User: The target is a DRTGG domain-containing protein from Spirochaetales: MITIADIITSLPAHLVSAGSHAKDIQITNIIAGDLMSDILVSVDTGCLLVTGLASEQAVRTADIVCAEAVLLVNDKLPSAGMKKLAEESGMTLLATPLPMFDACVALGNILSYS

The starting design is a 72-residue minibinder: SPRKRRYRERMRRDFKRIGELQPEKSASPEQLERLESIKRRALPVASEMPAEELRAMADELQALLEEIEAAQ

Where does it sit?

Model: Binder helix 2 lies against two helical stretches of the target, Met36 to Val41 and Arg60 to Val65. Helix 1 also reaches both, along with the target loop from Ser42 to Thr45. All structures and effects here are computed rather than measured, with each outcome resting on how a predicted interface scores.

User: What does the candidate G19L/L43H do?

Model: It gives a large predicted loss, with no reliable placement on the target. Binder Gly19 only grazes target Val41, whereas Leu43 nestles among target Met36, Ser37, Leu40 and Thr61. Polar histidine probably suits that largely hydrophobic patch poorly, though the substitutions are not separated.

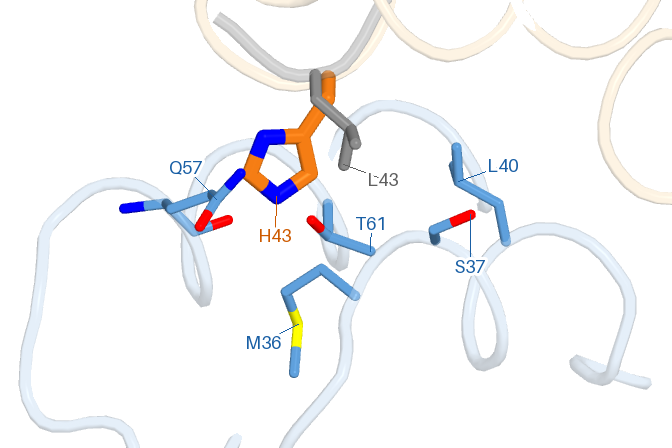
L43H is overlaid on the earlier pose, with the old side chain gray, the new one orange and target residues, including Met36 and Leu40, blue. The close-ups each come from a single predicted structure, whose polar contacts are dashed; some don't hold up in repeat predictions, and the text doesn't count them.

User: And R12N, in helix 1?

Model: Predicted affinity decreases sharply. Binder Arg12 lies along target Val43, Asp44 and Val65 and hydrogen-bonds to Thr45. Asparagine yields no dependable pose, perhaps because it is too short to span that surface.

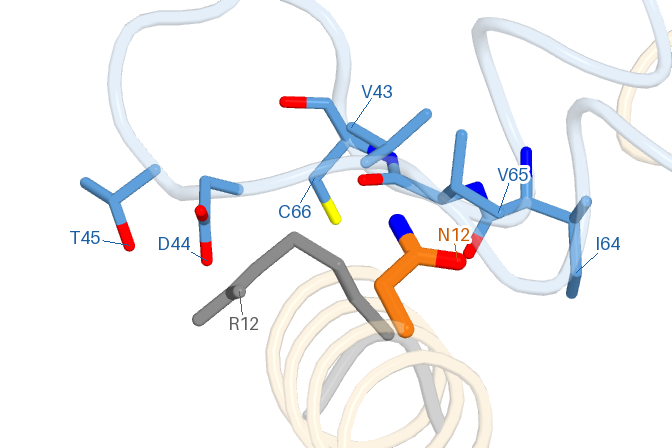
R12N is overlaid on the earlier pose beside target Val43, Asp44 and Thr45.

User: How does P44D/A46W fare in helix 2?

Model: It is predicted to be tolerated, without gain, so the start remains the current lead. Binder Pro44 has a backbone hydrogen bond to target Arg60, which aspartate merely brushes. Trp46 rests against target Ile64, as alanine does. The pose shifts: binder Arg8 loses its salt bridge to target Asp63, while binder Arg12 and Lys39 gain packing that may compensate.

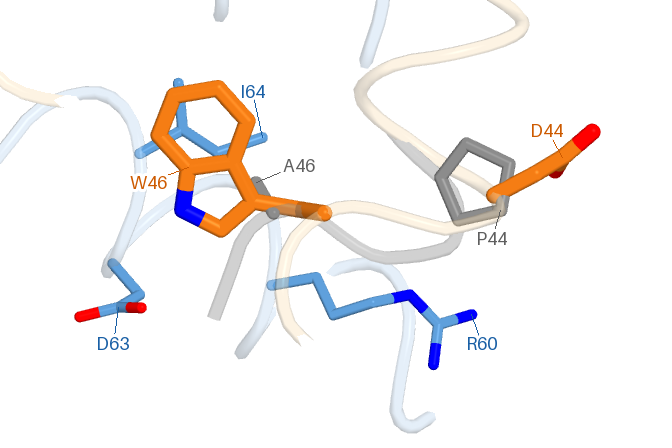
P44D/A46W is shown with target Arg60, Asp63 and Ile64.

User: What about V45H, between those positions?

Model: This substitution is favored by the calculation and becomes the current lead. Valine and histidine both only skim target Arg60, so the contacts do not explain the gain.

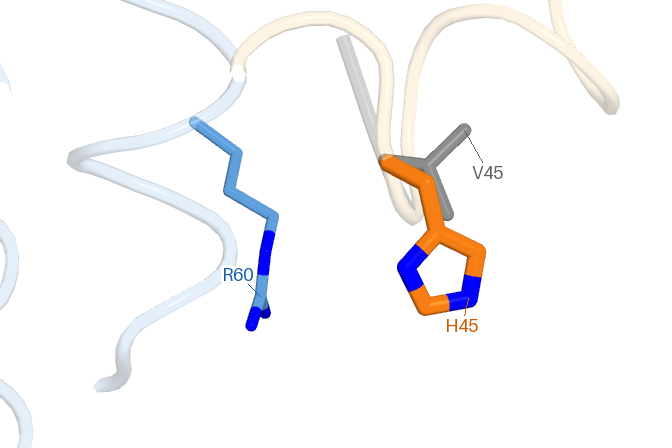
V45H is shown near target Arg60.

User: What happens with F15M/K16R in helix 1?

Model: The pair is predicted to be very damaging and has no trustworthy pose. Binder Phe15 covers target Leu40 and Val41, while Lys16 follows the target loop from Ser42 to Asp44. Losing the flat aromatic ring may matter, but so may the bulkier tip of arginine.

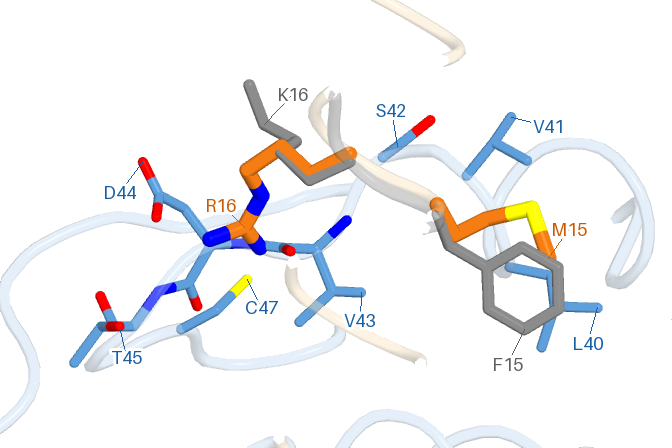
F15M/K16R is overlaid on the earlier pose along target Leu40 to Thr45.

User: And R12Q?

Model: It is far inferior by the score, leaving the placement uncertain. In the current lead, Arg12 forms a salt bridge with target Asp44 as well as its hydrogen bond to Thr45. Glutamine gives up charge and reach, which this version of the binder appears to need.

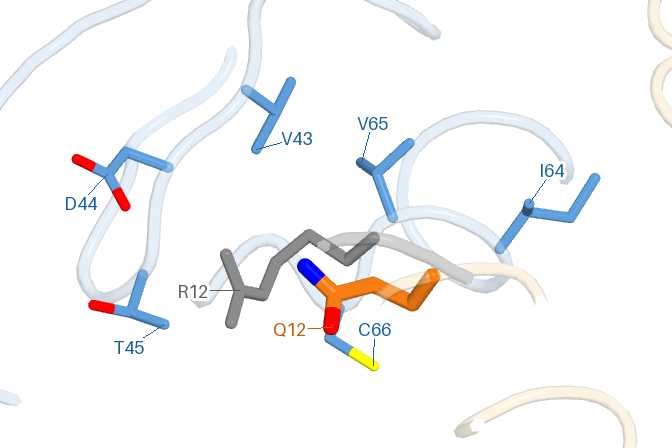
R12Q is shown with target Val43, Asp44, Thr45 and Val65.

User: What does K39Q do in helix 2?

Model: A large predicted loss follows, and no convincing complex emerges. Binder Lys39 leans on target Ser37 and Leu40 and hydrogen-bonds to the Ser37 backbone. Glutamine may be too short to do both jobs.

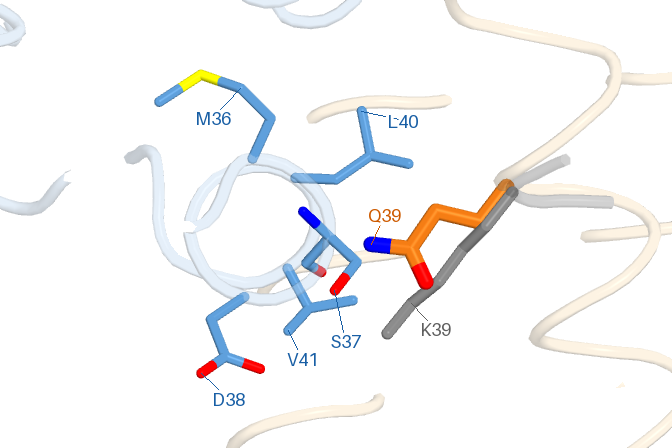
K39Q is overlaid on the earlier pose near target Ser37 and Leu40.

User: How about H45Q?

Model: The calculation strongly disfavors it and finds no reliable pose. Binder His45 hardly meets target Arg60, so direct contacts leave this sensitivity unexplained.

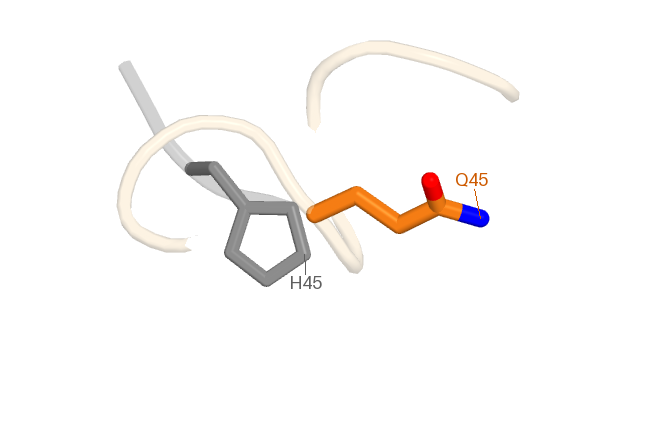
H45Q is shown with no target residue near enough to draw.

User: And L54H, in helix 3?

Model: Predicted affinity decreases greatly, and the binder's position becomes unclear. Binder Leu54 has no consistent contact with the target. Histidine might instead disturb packing among the binder's own helices.

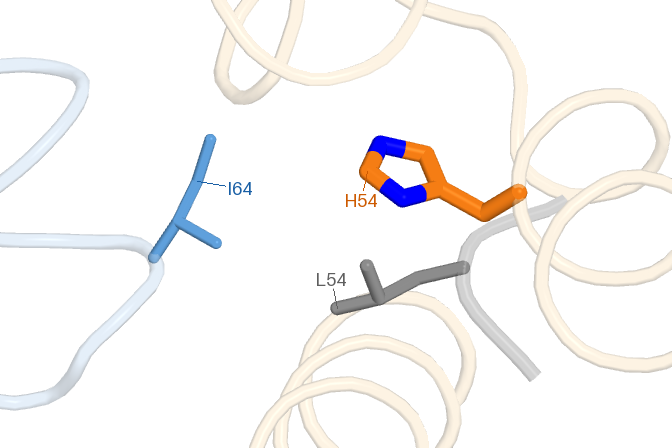
L54H is shown with target Ile64.

User: What comes of H45Y/S47T?

Model: This candidate is inferior by the score. Binder Tyr45, like histidine, only grazes target Arg60, while Thr47 presses against target Asp63, which serine just brushes. Closer contact brings no net benefit here, and either substitution could be responsible.

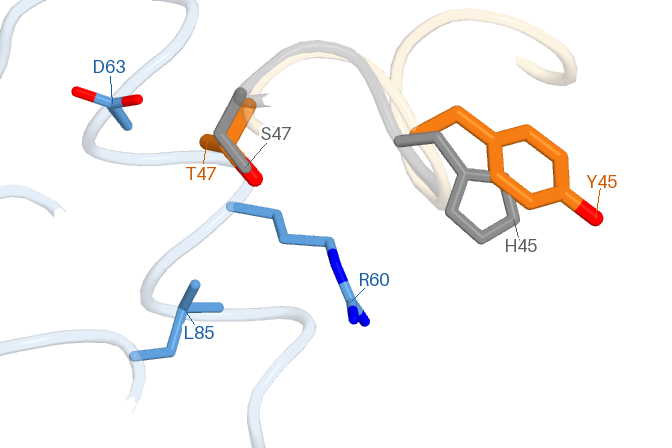
H45Y/S47T is shown with target Arg60, Asp63 and Leu85.

User: What about P44W?

Model: It brings a large predicted gain and joins His45 in the current lead. Proline's backbone hydrogen bond to target Arg60 gives way to tryptophan packing against target Gln57, and binder Ala42 now meets target Leu40. The broad ring plausibly adds useful surface. Removing proline may also steady helix 2, although P44D/A46W removes it without a gain.

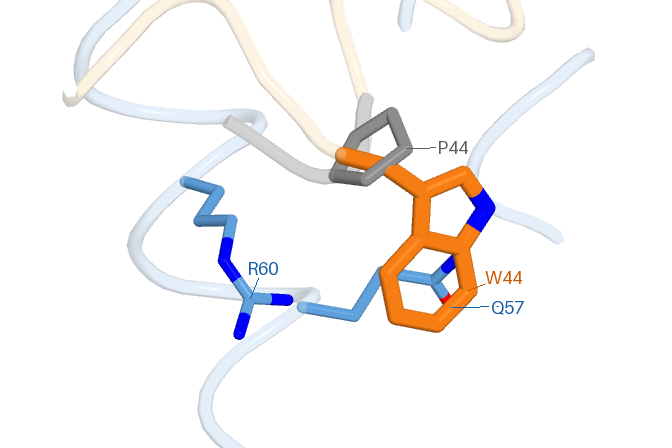
P44W is shown with target Gln57 and Arg60.

User: And L43I/A46G?

Model: The pair is predicted to be advantageous, and both substitutions are carried forward. Binder Ile43 keeps leucine's contacts with target Met36, Ser37 and Leu40, but trades Thr61 for Gln57. Gly46 gives up most of alanine's contact with target Ile64, which binder Ala42 now reaches. Binder Arg8 gains a salt bridge to target Asp63, and the Trp44 backbone hydrogen-bonds to target Arg60. The helix may seat better, but neither substitution can take sole credit.

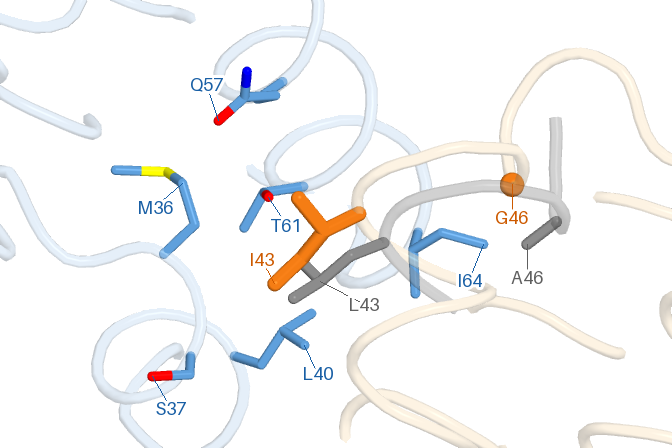
L43I/A46G is shown with target Met36, Leu40, Gln57 and Ile64.

User: How does F15G fare?

Model: It is heavily disfavored by the calculation, with no dependable pose. Glycine removes the ring covering target Leu40 and Val41, probably sacrificing hydrophobic burial and perhaps loosening helix 1.

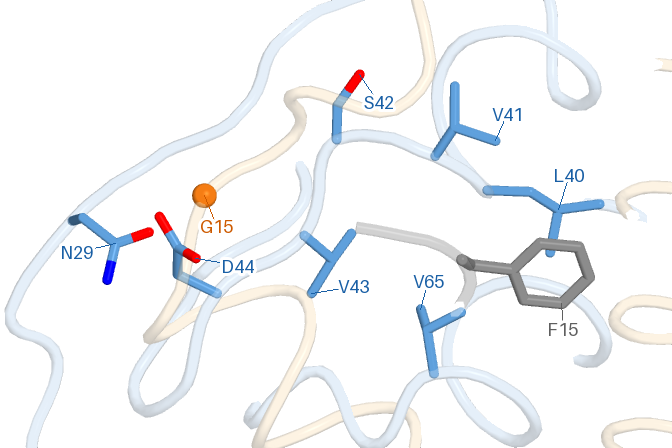
F15G is overlaid on the earlier pose beside target Leu40, Val41 and Val65.

User: What does R8V/K39Q do?

Model: Predicted affinity decreases steeply, and the placement is unresolved. In helix 1, valine cannot reproduce the salt bridge from binder Arg8 to target Asp63, and the Lys39 bond to target Ser37 is also at stake. K39Q alone is very damaging by the score in an earlier lead, so the cost of R8V is unknown.

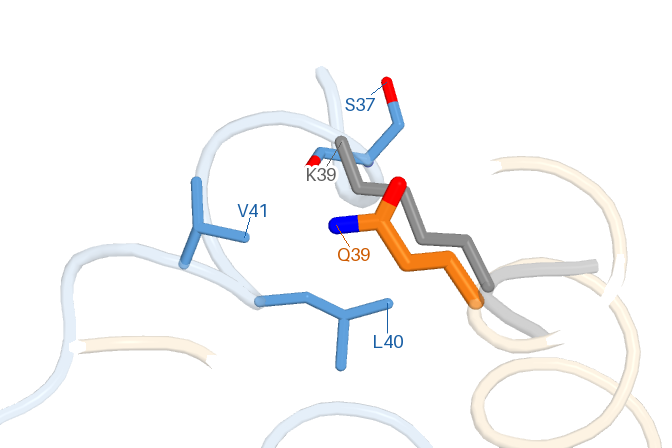
K39Q is overlaid on the earlier pose with target Ser37, Leu40 and Val41.

User: And R12Q/W44N?

Model: Predicted affinity is about unchanged, and the current lead stays. Binder Gln12 hydrogen-bonds to the target Val43 backbone instead of Thr45 and still touches Val65. Asn44 replaces ring packing with a hydrogen bond to target Gln57 and keeps the backbone bond to Arg60, while binder Ala42 loses contact with target Leu40. Given the earlier result for R12Q, either Asn44 or the intervening helix 2 substitutions may make arginine dispensable.

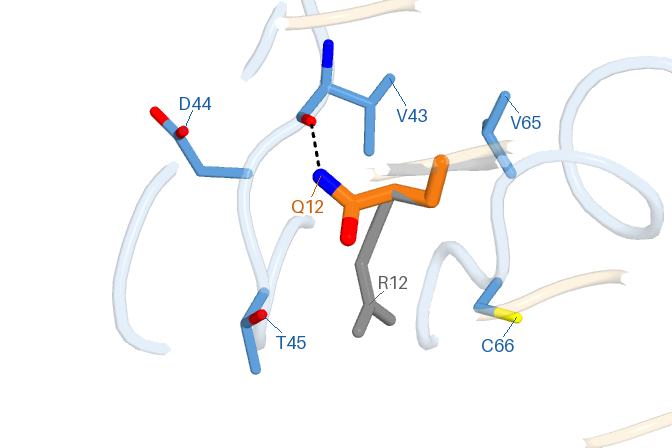
R12Q is shown beside target Val43, Thr45 and Val65.

User: What about E48R/L54E?

Model: The result is a predicted loss. In helix 2, binder Glu48 forms a salt bridge with target Arg60. Arginine reaches target Leu85 but puts a positive charge near Arg60, probably causing repulsion. Binder position 54 only skims target Ile64 either way, though glutamate could unsettle the fold. Elsewhere, contacts are exchanged: binder Phe15 gains target Val65, for instance, while Trp44 loses target Gln57. The cost cannot be assigned to one substitution.

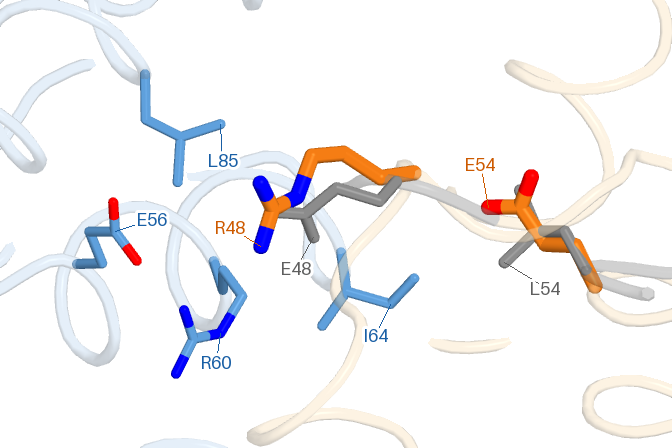
E48R/L54E is shown with target Arg60, Ile64 and Leu85.

User: Which candidate ranks highest overall?

Model: The one carrying L43I/P44W/V45H/A46G is far superior to the start by the score and has a confidently predicted interface: SPRKRRYRERMRRDFKRIGELQPEKSASPEQLERLESIKRRAIWHGSEMPAEELRAMADELQALLEEIEAAQ

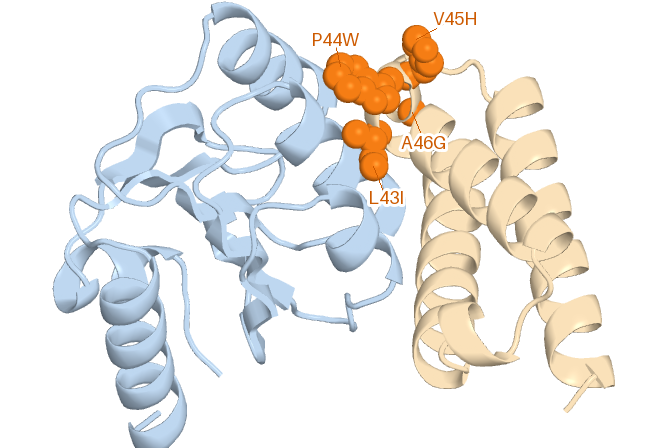
The whole final complex shows the target in pale blue and the binder in pale orange, with side chains that differ from the start as orange spheres.

User: What does this target want from a binder?

Model: The predictions favor a hydrophobic center, with aromatic Phe15 over target Leu40 and Val41 and an aliphatic residue at binder position 43 against target Met36 and Leu40. Long charged side chains surround it: binder Lys39 reaches the target Ser37 backbone, and binder Arg8, Lys16 and Glu48 pair with target Asp63, Asp44 and Arg60, respectively. Binder position 12 suits a long hydrogen-bond donor facing the target loop, with glutamine matching arginine only in the later design alongside Asn44.

On helix 2, the calculation favors Trp44 against target Gln57, Ile43 together with Gly46, and, for unclear reasons, His45. It argues against stripping the ring from binder position 15, shortening Arg12 to asparagine, placing glutamine at 39 or 45, or making Leu54 polar. Paired substitutions also suggest avoiding histidine at 43 and a positive charge facing target Arg60.